Nanobody variants against a Bacteriovoracales flagellar operon protein

The target, a flagellar operon protein from Bacteriovoracales (possibly one domain of it): MERVTHQLTISKHAKKRLLERQIHFSENDYSRLNEAAHKLKLKGVKESLVITDDAAFILDIDRYCLITAVNKDELSDNIFTKIDATMIL

The starting nanobody binder, numbered sequentially along its chain: EVQLVESGGGVVQPGGSLRLSCAASGFSIKDYAMSWVRQAPGKGPEWVSSIIWVLGRILYADSVKGRFTISRDNSKNTLYLQMNSLRPEDTALYYCARDQVVFHGDRGPVLFDHSSQGTLVTVSS

Predicted complex (target, then binder):
């Protein structure tokens, strides 16, 4: 199956948050989020929370951009008001 | 391995109640989003209810609000659907699912990664 592969970009803000919050972010994590972004795009999602075992990520699906990363225990209700979907890996 | 096994279906009269159970193994339901879905004879699937535990969100389809309650018991790793004030139009095969992607509005899940086989609920006089 041939398809166009978009590359998830990591915002400057997200890079800062990964470091500040000591969130491990390997090549495998990147690959998983990139694949997640593609699936979410196909489902018509524009901005999503993506939850892994280790952390939560906010992705802008229209721009294929990782906006920020947070620890799972710091999630709050106000995330729901701006995000149209949650994906759990 | 992930498994979902449902039970609790049966025949009830209109206005009656049933409680469906969905026992999960291979994962902890408290860490995931879970849904109930139903399929009436000759119709497509209809979303009923979801719980997104990590965000403390519970969602219901308009057709069941006020009558159905989704819940879970962490000690039994089991999801429940309490169905009250049952109507003939609630007749369907009911199954539970572990959601991979859930919209936060009233549209429910868009992608399941595992689902159960289903238990039949018949509401008739």
């Amino acid at each position: 199956m041939e398809r166009v592969t978009h590359q998830l970009t990591i915002s400057k803000h997200a890079k800062k948050r990964l470091l500040e919050r000591q969130i491990h972010f390997s090549e495998n994590d990147y690959s998983r989020l990139n694949e997640a972004a593609h699936k979410l795009k196909l489902k018509g999602v524009k901005e999503s929370l993506v939850i892994t075992d280790d952390a939560a990520f906010i992705l802008d699906i229209d721009r294929y951009c990782l906006i920020t990363a947070v620890n799972k225990d710091e999630l709050s209700d106000n995330i729901f008001t701006k995000i149209d979907a949650t994906m759990i890996l | 391995e992930v498994q979902l096994v449902e039970s609790g279906g049966g025949v009830v009269q209109p206005g009656g109640s049933l409680r469906l159970s969905c026992a999960a193994s291979g994962f902890s339901i408290k860490d995931y989003a879970m849904s109930w879905v139903r399929q009436a004879p000759g119709k497509g699937p209809e979303w009923v209810s979801s719980i997104i535990w990590v965000l403390g969100r519970i969602l219901y389809a308009d057709s069941v609000k006020g009558r159905f309650t989704i819940s879970r018991d962490n000690s039994k790793n089991t999801l429940y659907l309490q169905m009250n004030s049952l109507r003939p139009e609630d007749t369907a095969l009911y199954y539970c699912a572990r959601d991979q992607v859930v919209f936060h509005g009233d549209r429910g899940p868009v992608l399941f990664d595992h689902s159960s086989q289903g238990t039949l609920v018949t509401v008739s006089s």

Every structure and binding outcome described here is a computed prediction, not a measurement.

Q: Should the binder replacements D31N in CDR1 and V110L in CDR3 be avoided?

A: No, they greatly boost predicted binding, and both are carried forward. Asn31, like the aspartate, only grazes target Ile88, while Leu110 gives up valine's contact with target Lys43. The benefit may be indirect: among other shifts, binder Arg57 gains a salt bridge to target Asp77, and binder Ile52 meets target Thr86.

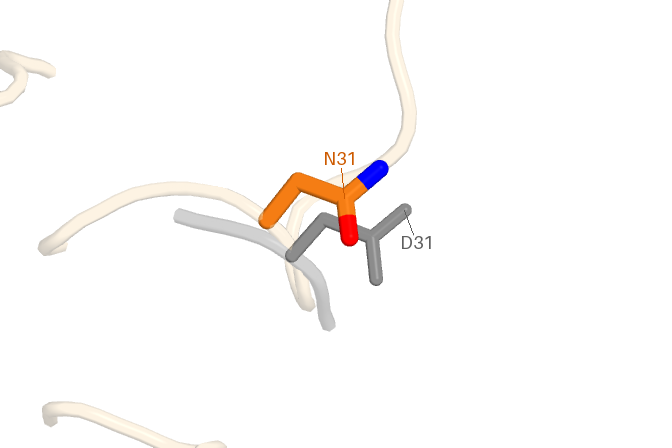
D31N, with the old binder laid onto the new pose; old side chains are gray, new ones orange and target residues blue, though none is close enough to draw here. The close-ups each come from a single predicted structure, whose polar contacts are dashed; the description keeps to bonds found in a majority of the models.

Q: Is binding lower or higher after L55A in CDR2 and V101G in CDR3?

A: Much lower, by prediction, and the binder can no longer be placed reliably. Leu55 lies against target Ile51 and Phe80, and Val101 against target Leu40, Lys43 and Met87. Trimming both probably removes hydrophobic support from two patches at once.

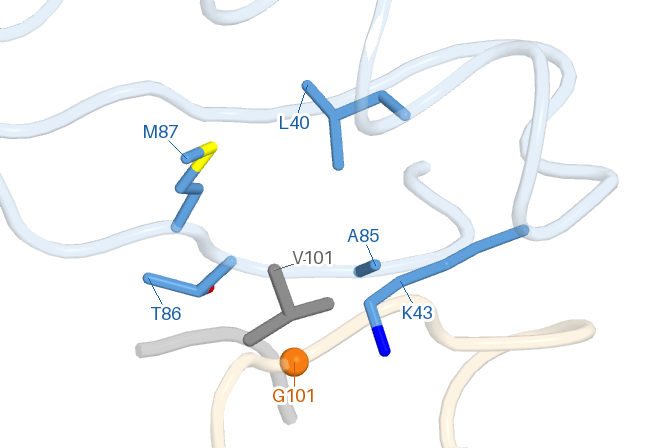
V101G, laid onto the earlier design's pose, with target Leu40, Lys43 and Met87.

Q: Does the CDR3 variant with V102F and H104N retain, exceed or fall short of the binding of the best design so far?

A: It roughly retains the predicted binding and is not adopted. Phe102 keeps valine's backbone hydrogen bond to target Thr86 and adds packing against Thr86 and Ile88. Asn104 preserves much of histidine's hydrogen bonding but loses the packing against target Ile83. The pose shifts, and gains may offset losses.

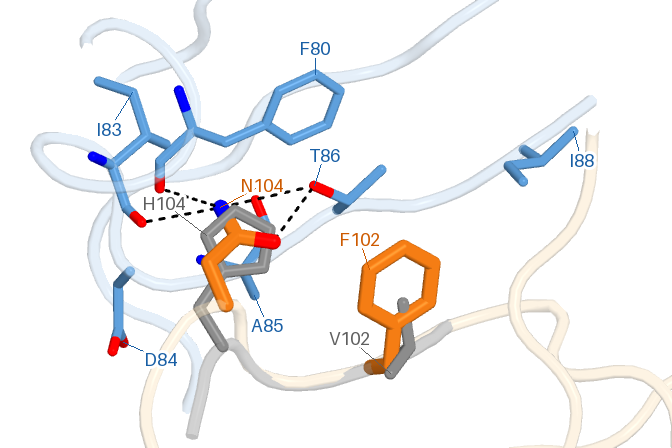
H104N and V102F with target Phe80, Ile83, Thr86 and Ile88.

Q: Are Y32V and A33E in CDR1 likely to strengthen binding?

A: No, they are expected to weaken it severely. Both positions lose their faint contact with target Ile88. Binder Gln100 also loses its backbone bond to that residue, and the contacts gained earlier by binder Ile52 and Arg57 disappear. A charged glutamate may suit this hydrophobic neighborhood poorly.

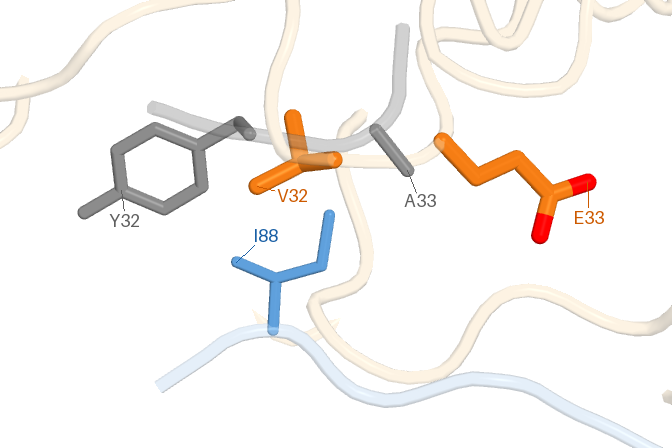
Y32V and A33E near target Ile88.

Q: Do V102S and H104Y affect how the binder binds the target?

A: They seem to: modelled binding weakens sharply. Ser102 keeps the backbone bond to target Thr86, but Tyr104 lacks histidine's hydrogen bonds to the backbone of target Phe80, Ile83 and Thr86. Tyrosine still packs there, yet probably cannot place a polar group where histidine's ring nitrogens sit.

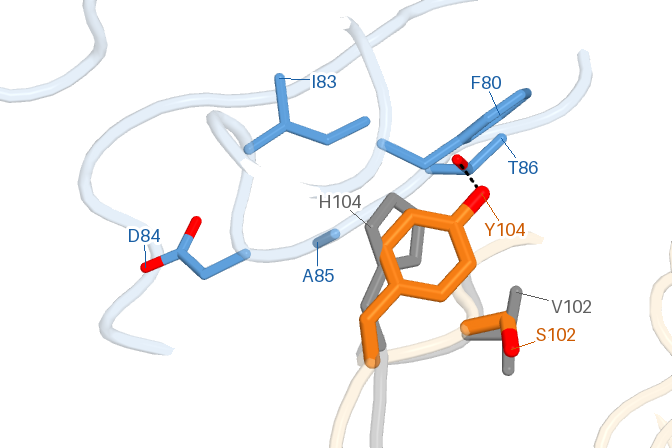
H104Y and V102S with target Phe80, Ile83 and Thr86.

Q: R57H in CDR2 with F103L in CDR3 would impair recognition of the target. True?

A: True, predicted recognition is badly impaired. His57 still meets target Phe80 but lacks arginine's salt bridge to Asp77. Phe103 rests against target Lys43, Val45 and Ala85, whereas leucine only skims that area. Both new side chains may lack the necessary reach.

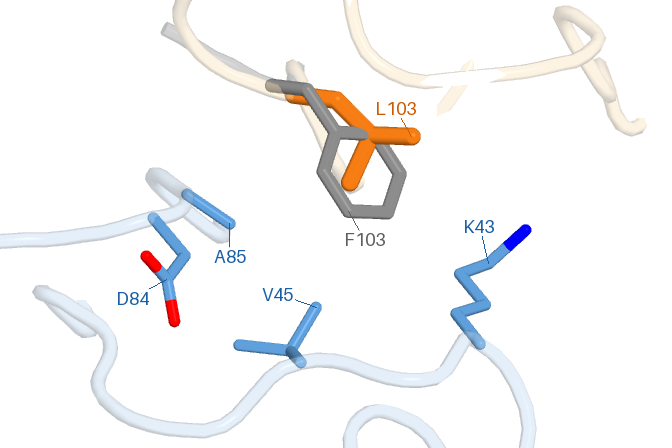
F103L with target Lys43, Val45, Asp84 and Ala85.

Q: Should R57M with H104F be avoided?

A: Yes, computed binding drops steeply. Both new residues still touch target Phe80, but Met57 cannot form the salt bridge to target Asp77, and Phe104 loses histidine's side-chain hydrogen bonds. Hydrophobic contact alone appears to be a poor substitute for these polar links.

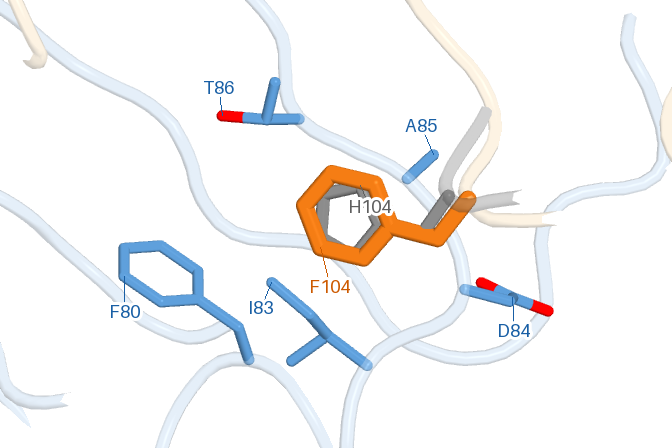
H104F with target Phe80, Ile83, Asp84 and Thr86.

Q: Is binding lower or higher after Y32F in CDR1 and L111D in CDR3?

A: Higher in the prediction, so this becomes the best design so far. As before, position 32 only brushes target Ile88 and position 111 target Lys43, while binder Ile52 gains contact with target Phe80. Aspartate may complement the lysine's positive charge, but the contacts do not clearly explain the gain.

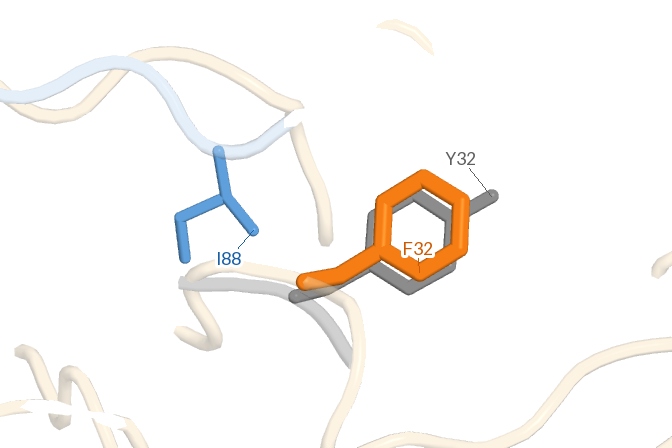
Y32F near target Ile88.

Q: Does the variant with L55G in CDR2 and Q100N in CDR3 retain, exceed or fall short of the binding of the best design so far?

A: It is predicted to fall far short. Glycine gives up leucine's contacts with target Leu49, Ile51 and Phe80. Asn100 keeps glutamine's bonds to target Ile88 but trades packing against Met87 for a hydrogen bond to Lys39. The lost hydrophobic contact probably outweighs that new bond.

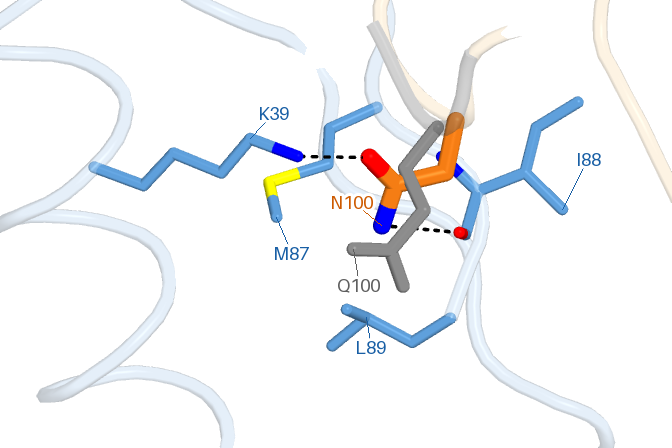
Q100N with target Lys39, Met87, Ile88 and Leu89.

Q: Are L55I and V101Y likely to strengthen binding?

A: No, they are expected to weaken it. Ile55 keeps target Ile51 and Phe80 but exchanges Leu49 for Lys72. Tyr101 adds a hydrogen bond to target Lys43 yet loses valine's contact with Leu40. Side-chain shape seems to matter at these patches, as well as hydrophobicity.

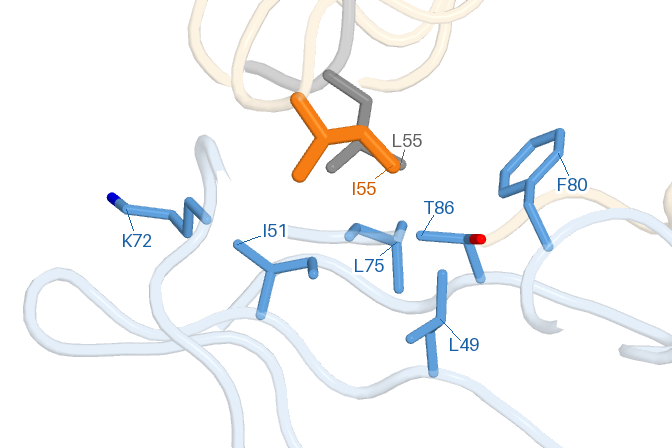
L55I with target Leu49, Ile51, Lys72 and Phe80.

Q: Do D99E and P109T, both in CDR3, affect how the binder binds?

A: They seem to: predicted binding is far weaker, and no reliable arrangement of the complex emerges. Before this step, Asp99 forms a salt bridge with target Lys43, which Pro109 lightly touches. Glutamate may misplace the charge, or losing proline may loosen the loop.

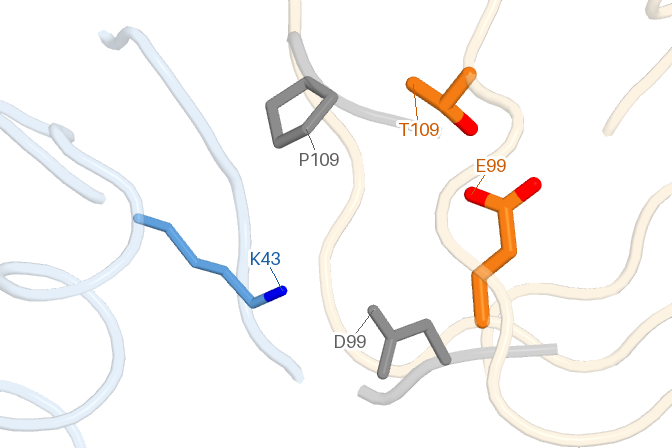
D99E and P109T near target Lys43.

Q: V54I in CDR2 with Q100N would impair recognition of the target. True?

A: True, modelled recognition suffers greatly. Val54 sits against target Ile51 and Ile88, whereas the larger isoleucine only grazes Lys72 and Ile88. Asn100 keeps glutamine's contacts and adds a bond to target Lys39. This suggests a poor fit at position 54, though the step does not isolate it.

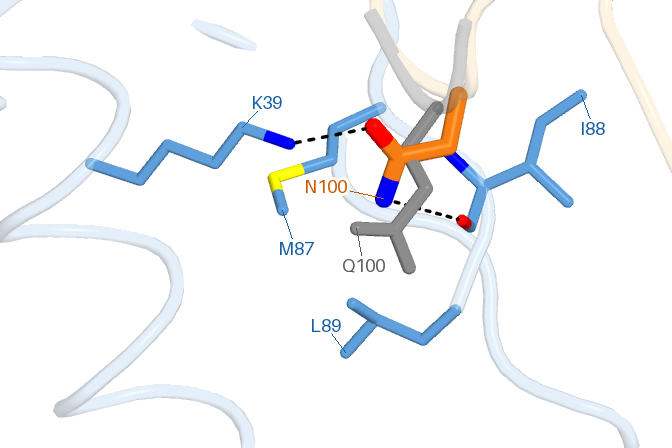
Q100N beside target Lys39, Met87 and Ile88.

Q: Should Q100N with H104N be avoided?

A: Yes, predicted binding drops. Asn100 again adds the bond to target Lys39, but Asn104 loses histidine's bonds to target Thr86 and its packing against Phe80, Ile83 and Ala85. Binder Arg57 also loses its salt bridge. The smaller amide seems to fill histidine's site incompletely.

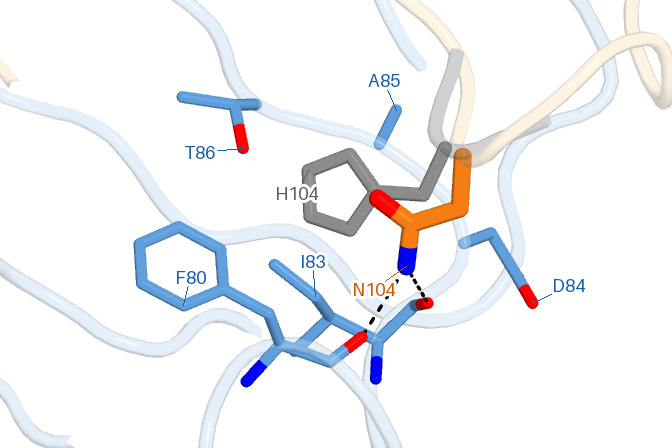
H104N with target Phe80, Ile83, Ala85 and Thr86.

Q: Is binding lower or higher after V54A and F103L?

A: Far lower, as computed. Ala54 loses valine's contacts with target Ile51 and Ile88, and Leu103 loses phenylalanine's firm contact with target Lys43 and Val45. A new hydrogen bond from binder Arg107 to the backbone of target Gly44 apparently cannot compensate for the smaller side chains.

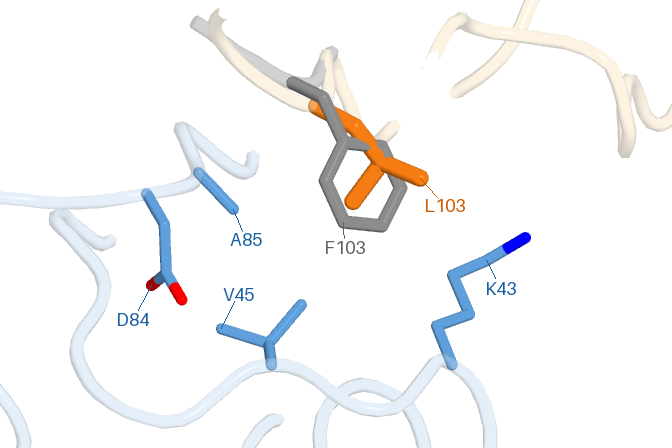
F103L beside target Lys43, Val45 and Ala85.

Q: With Phe32 and Asp111 now in the binder, does the V102F and H104N variant retain, exceed or fall short of the binding of the best design so far?

A: It falls short in the prediction. This time Phe102 keeps the backbone bond to target Thr86 without adding any packing. Asn104 loses the bonds to Thr86 and most of histidine's packing, and binder Arg57 loses its salt bridge. A pair that is neutral in one design can be costly in another.

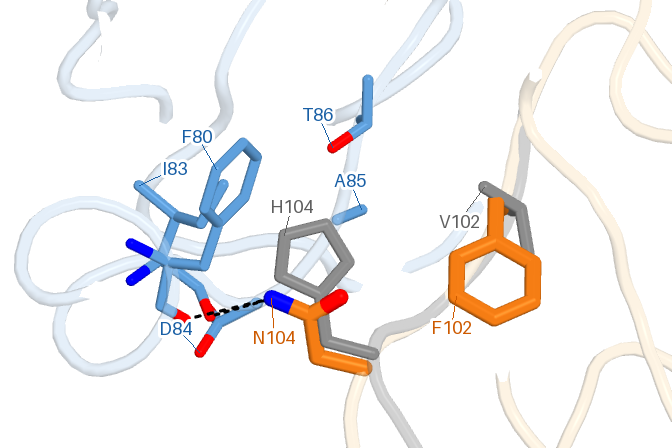
H104N and V102F with target Phe80, Ile83, Asp84 and Thr86.

Q: Are N31K and R57L likely to strengthen binding?

A: No, they are predicted to weaken it. Position 31 stays at the fringe of target Ile88. Leu57 keeps contact with target Phe80 but has no charge to pair with Asp77, a plausible cost. Binder Ile52 and Val54 also lose contacts.

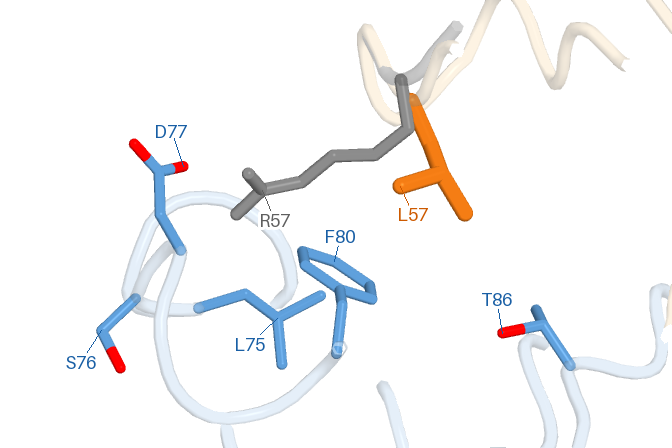
R57L with target Leu75, Asp77 and Phe80.

Q: Do V102Q and F103W affect how the binder binds?

A: They seem to: computed binding weakens. Gln102 preserves the backbone bond to target Thr86, while Trp103 keeps target Lys43 and Val45 and also reaches Gly44 and Asp84. The contacts do not explain the decline, and touching more residues need not mean a better fit.

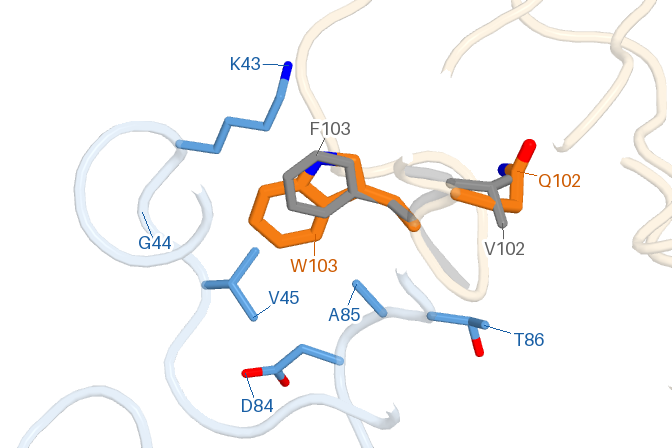
F103W and V102Q with target Lys43, Gly44, Val45, Asp84 and Thr86.

Q: F32I with D99S would impair recognition of the target. True?

A: True, predicted recognition is strongly impaired. Ile32, like phenylalanine, hardly reaches target Ile88, while Ser99 loses aspartate's salt bridge to target Lys43. The missing charge is a likely contributor, although binder Ile52 and Val54 lose contacts too.

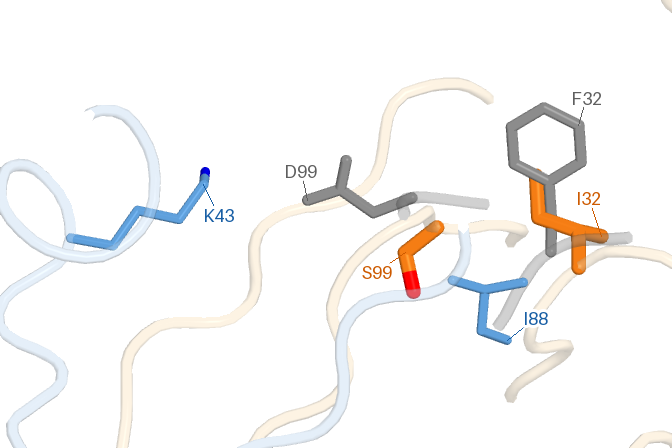
F32I and D99S with target Lys43 and Ile88.

Q: Should A33F in CDR1 and G56K in CDR2 be avoided?

A: No, they boost predicted binding, and both are kept. Where alanine only grazes target Ile88, Phe33 lies across Thr86, Met87 and Ile88, and its broad ring plausibly suits that strand. Lys56, like glycine, makes no lasting contact. Binder Trp53 meets target Ile88 as binder Val54 leaves it, binder Leu55 reaches target Leu75, and the backbone of binder Asp111 bonds to target Lys43.

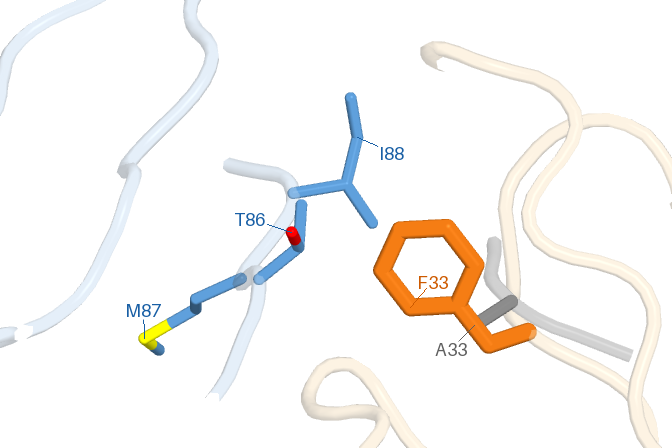
A33F with target Thr86, Met87 and Ile88.

The best design overall carries D31N, Y32F, A33F, G56K, V110L and L111D, and is predicted to bind far better than the start: EVQLVESGGGVVQPGGSLRLSCAASGFSIKNFFMSWVRQAPGKGPEWVSSIIWVLKRILYADSVKGRFTISRDNSKNTLYLQMNSLRPEDTALYYCARDQVVFHGDRGPLDFDHSSQGTLVTVSS

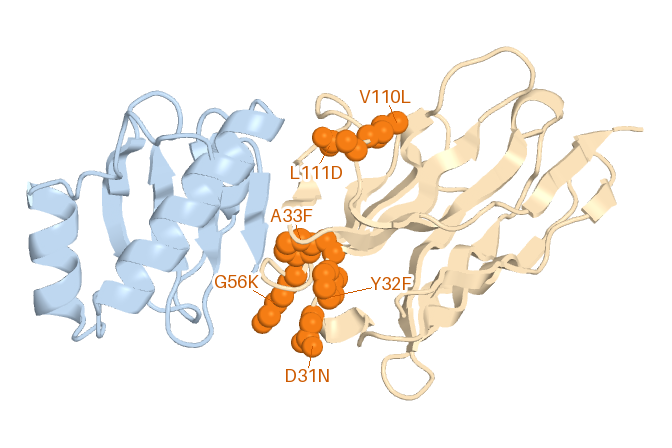
The whole final complex, with the target pale blue, the binder pale orange and the side chains that differ from the start as orange spheres.

For this target, the predictions favor a CDR3 that pairs with a strand, backbone to backbone: binder Gln100, Val102 and His104 bond to target Ile88, Thr86 and the adjoining loop residue Asp84. Histidine suits position 104, apparently because it combines ring packing with hydrogen bonds to the target backbone. Alongside it, the predictions favor a compact hydrophobic residue at binder position 101, phenylalanine at 103, and aspartates at 99 and 111 to pair with target Lys43.

From the other loops, they favor an aromatic ring at binder position 33 over the same strand, valine at 54 against target Ile51, and leucine at 55 against target Leu49, Leu75 and Phe80. Arginine is preferred at 57, where it lies against target Phe80 and can pair with Asp77, although that salt bridge is absent from the final model.

The predictions argue against shrinking the hydrophobic side chains at binder positions 54, 55, 101 and 103, or assuming that larger ones fit better. They also disfavor variants that remove the charge at 57 or 99, shorten Gln100, put glutamate at 33, or replace His104 with phenylalanine or tyrosine. Because every step changes two residues, each single-position preference remains an inference.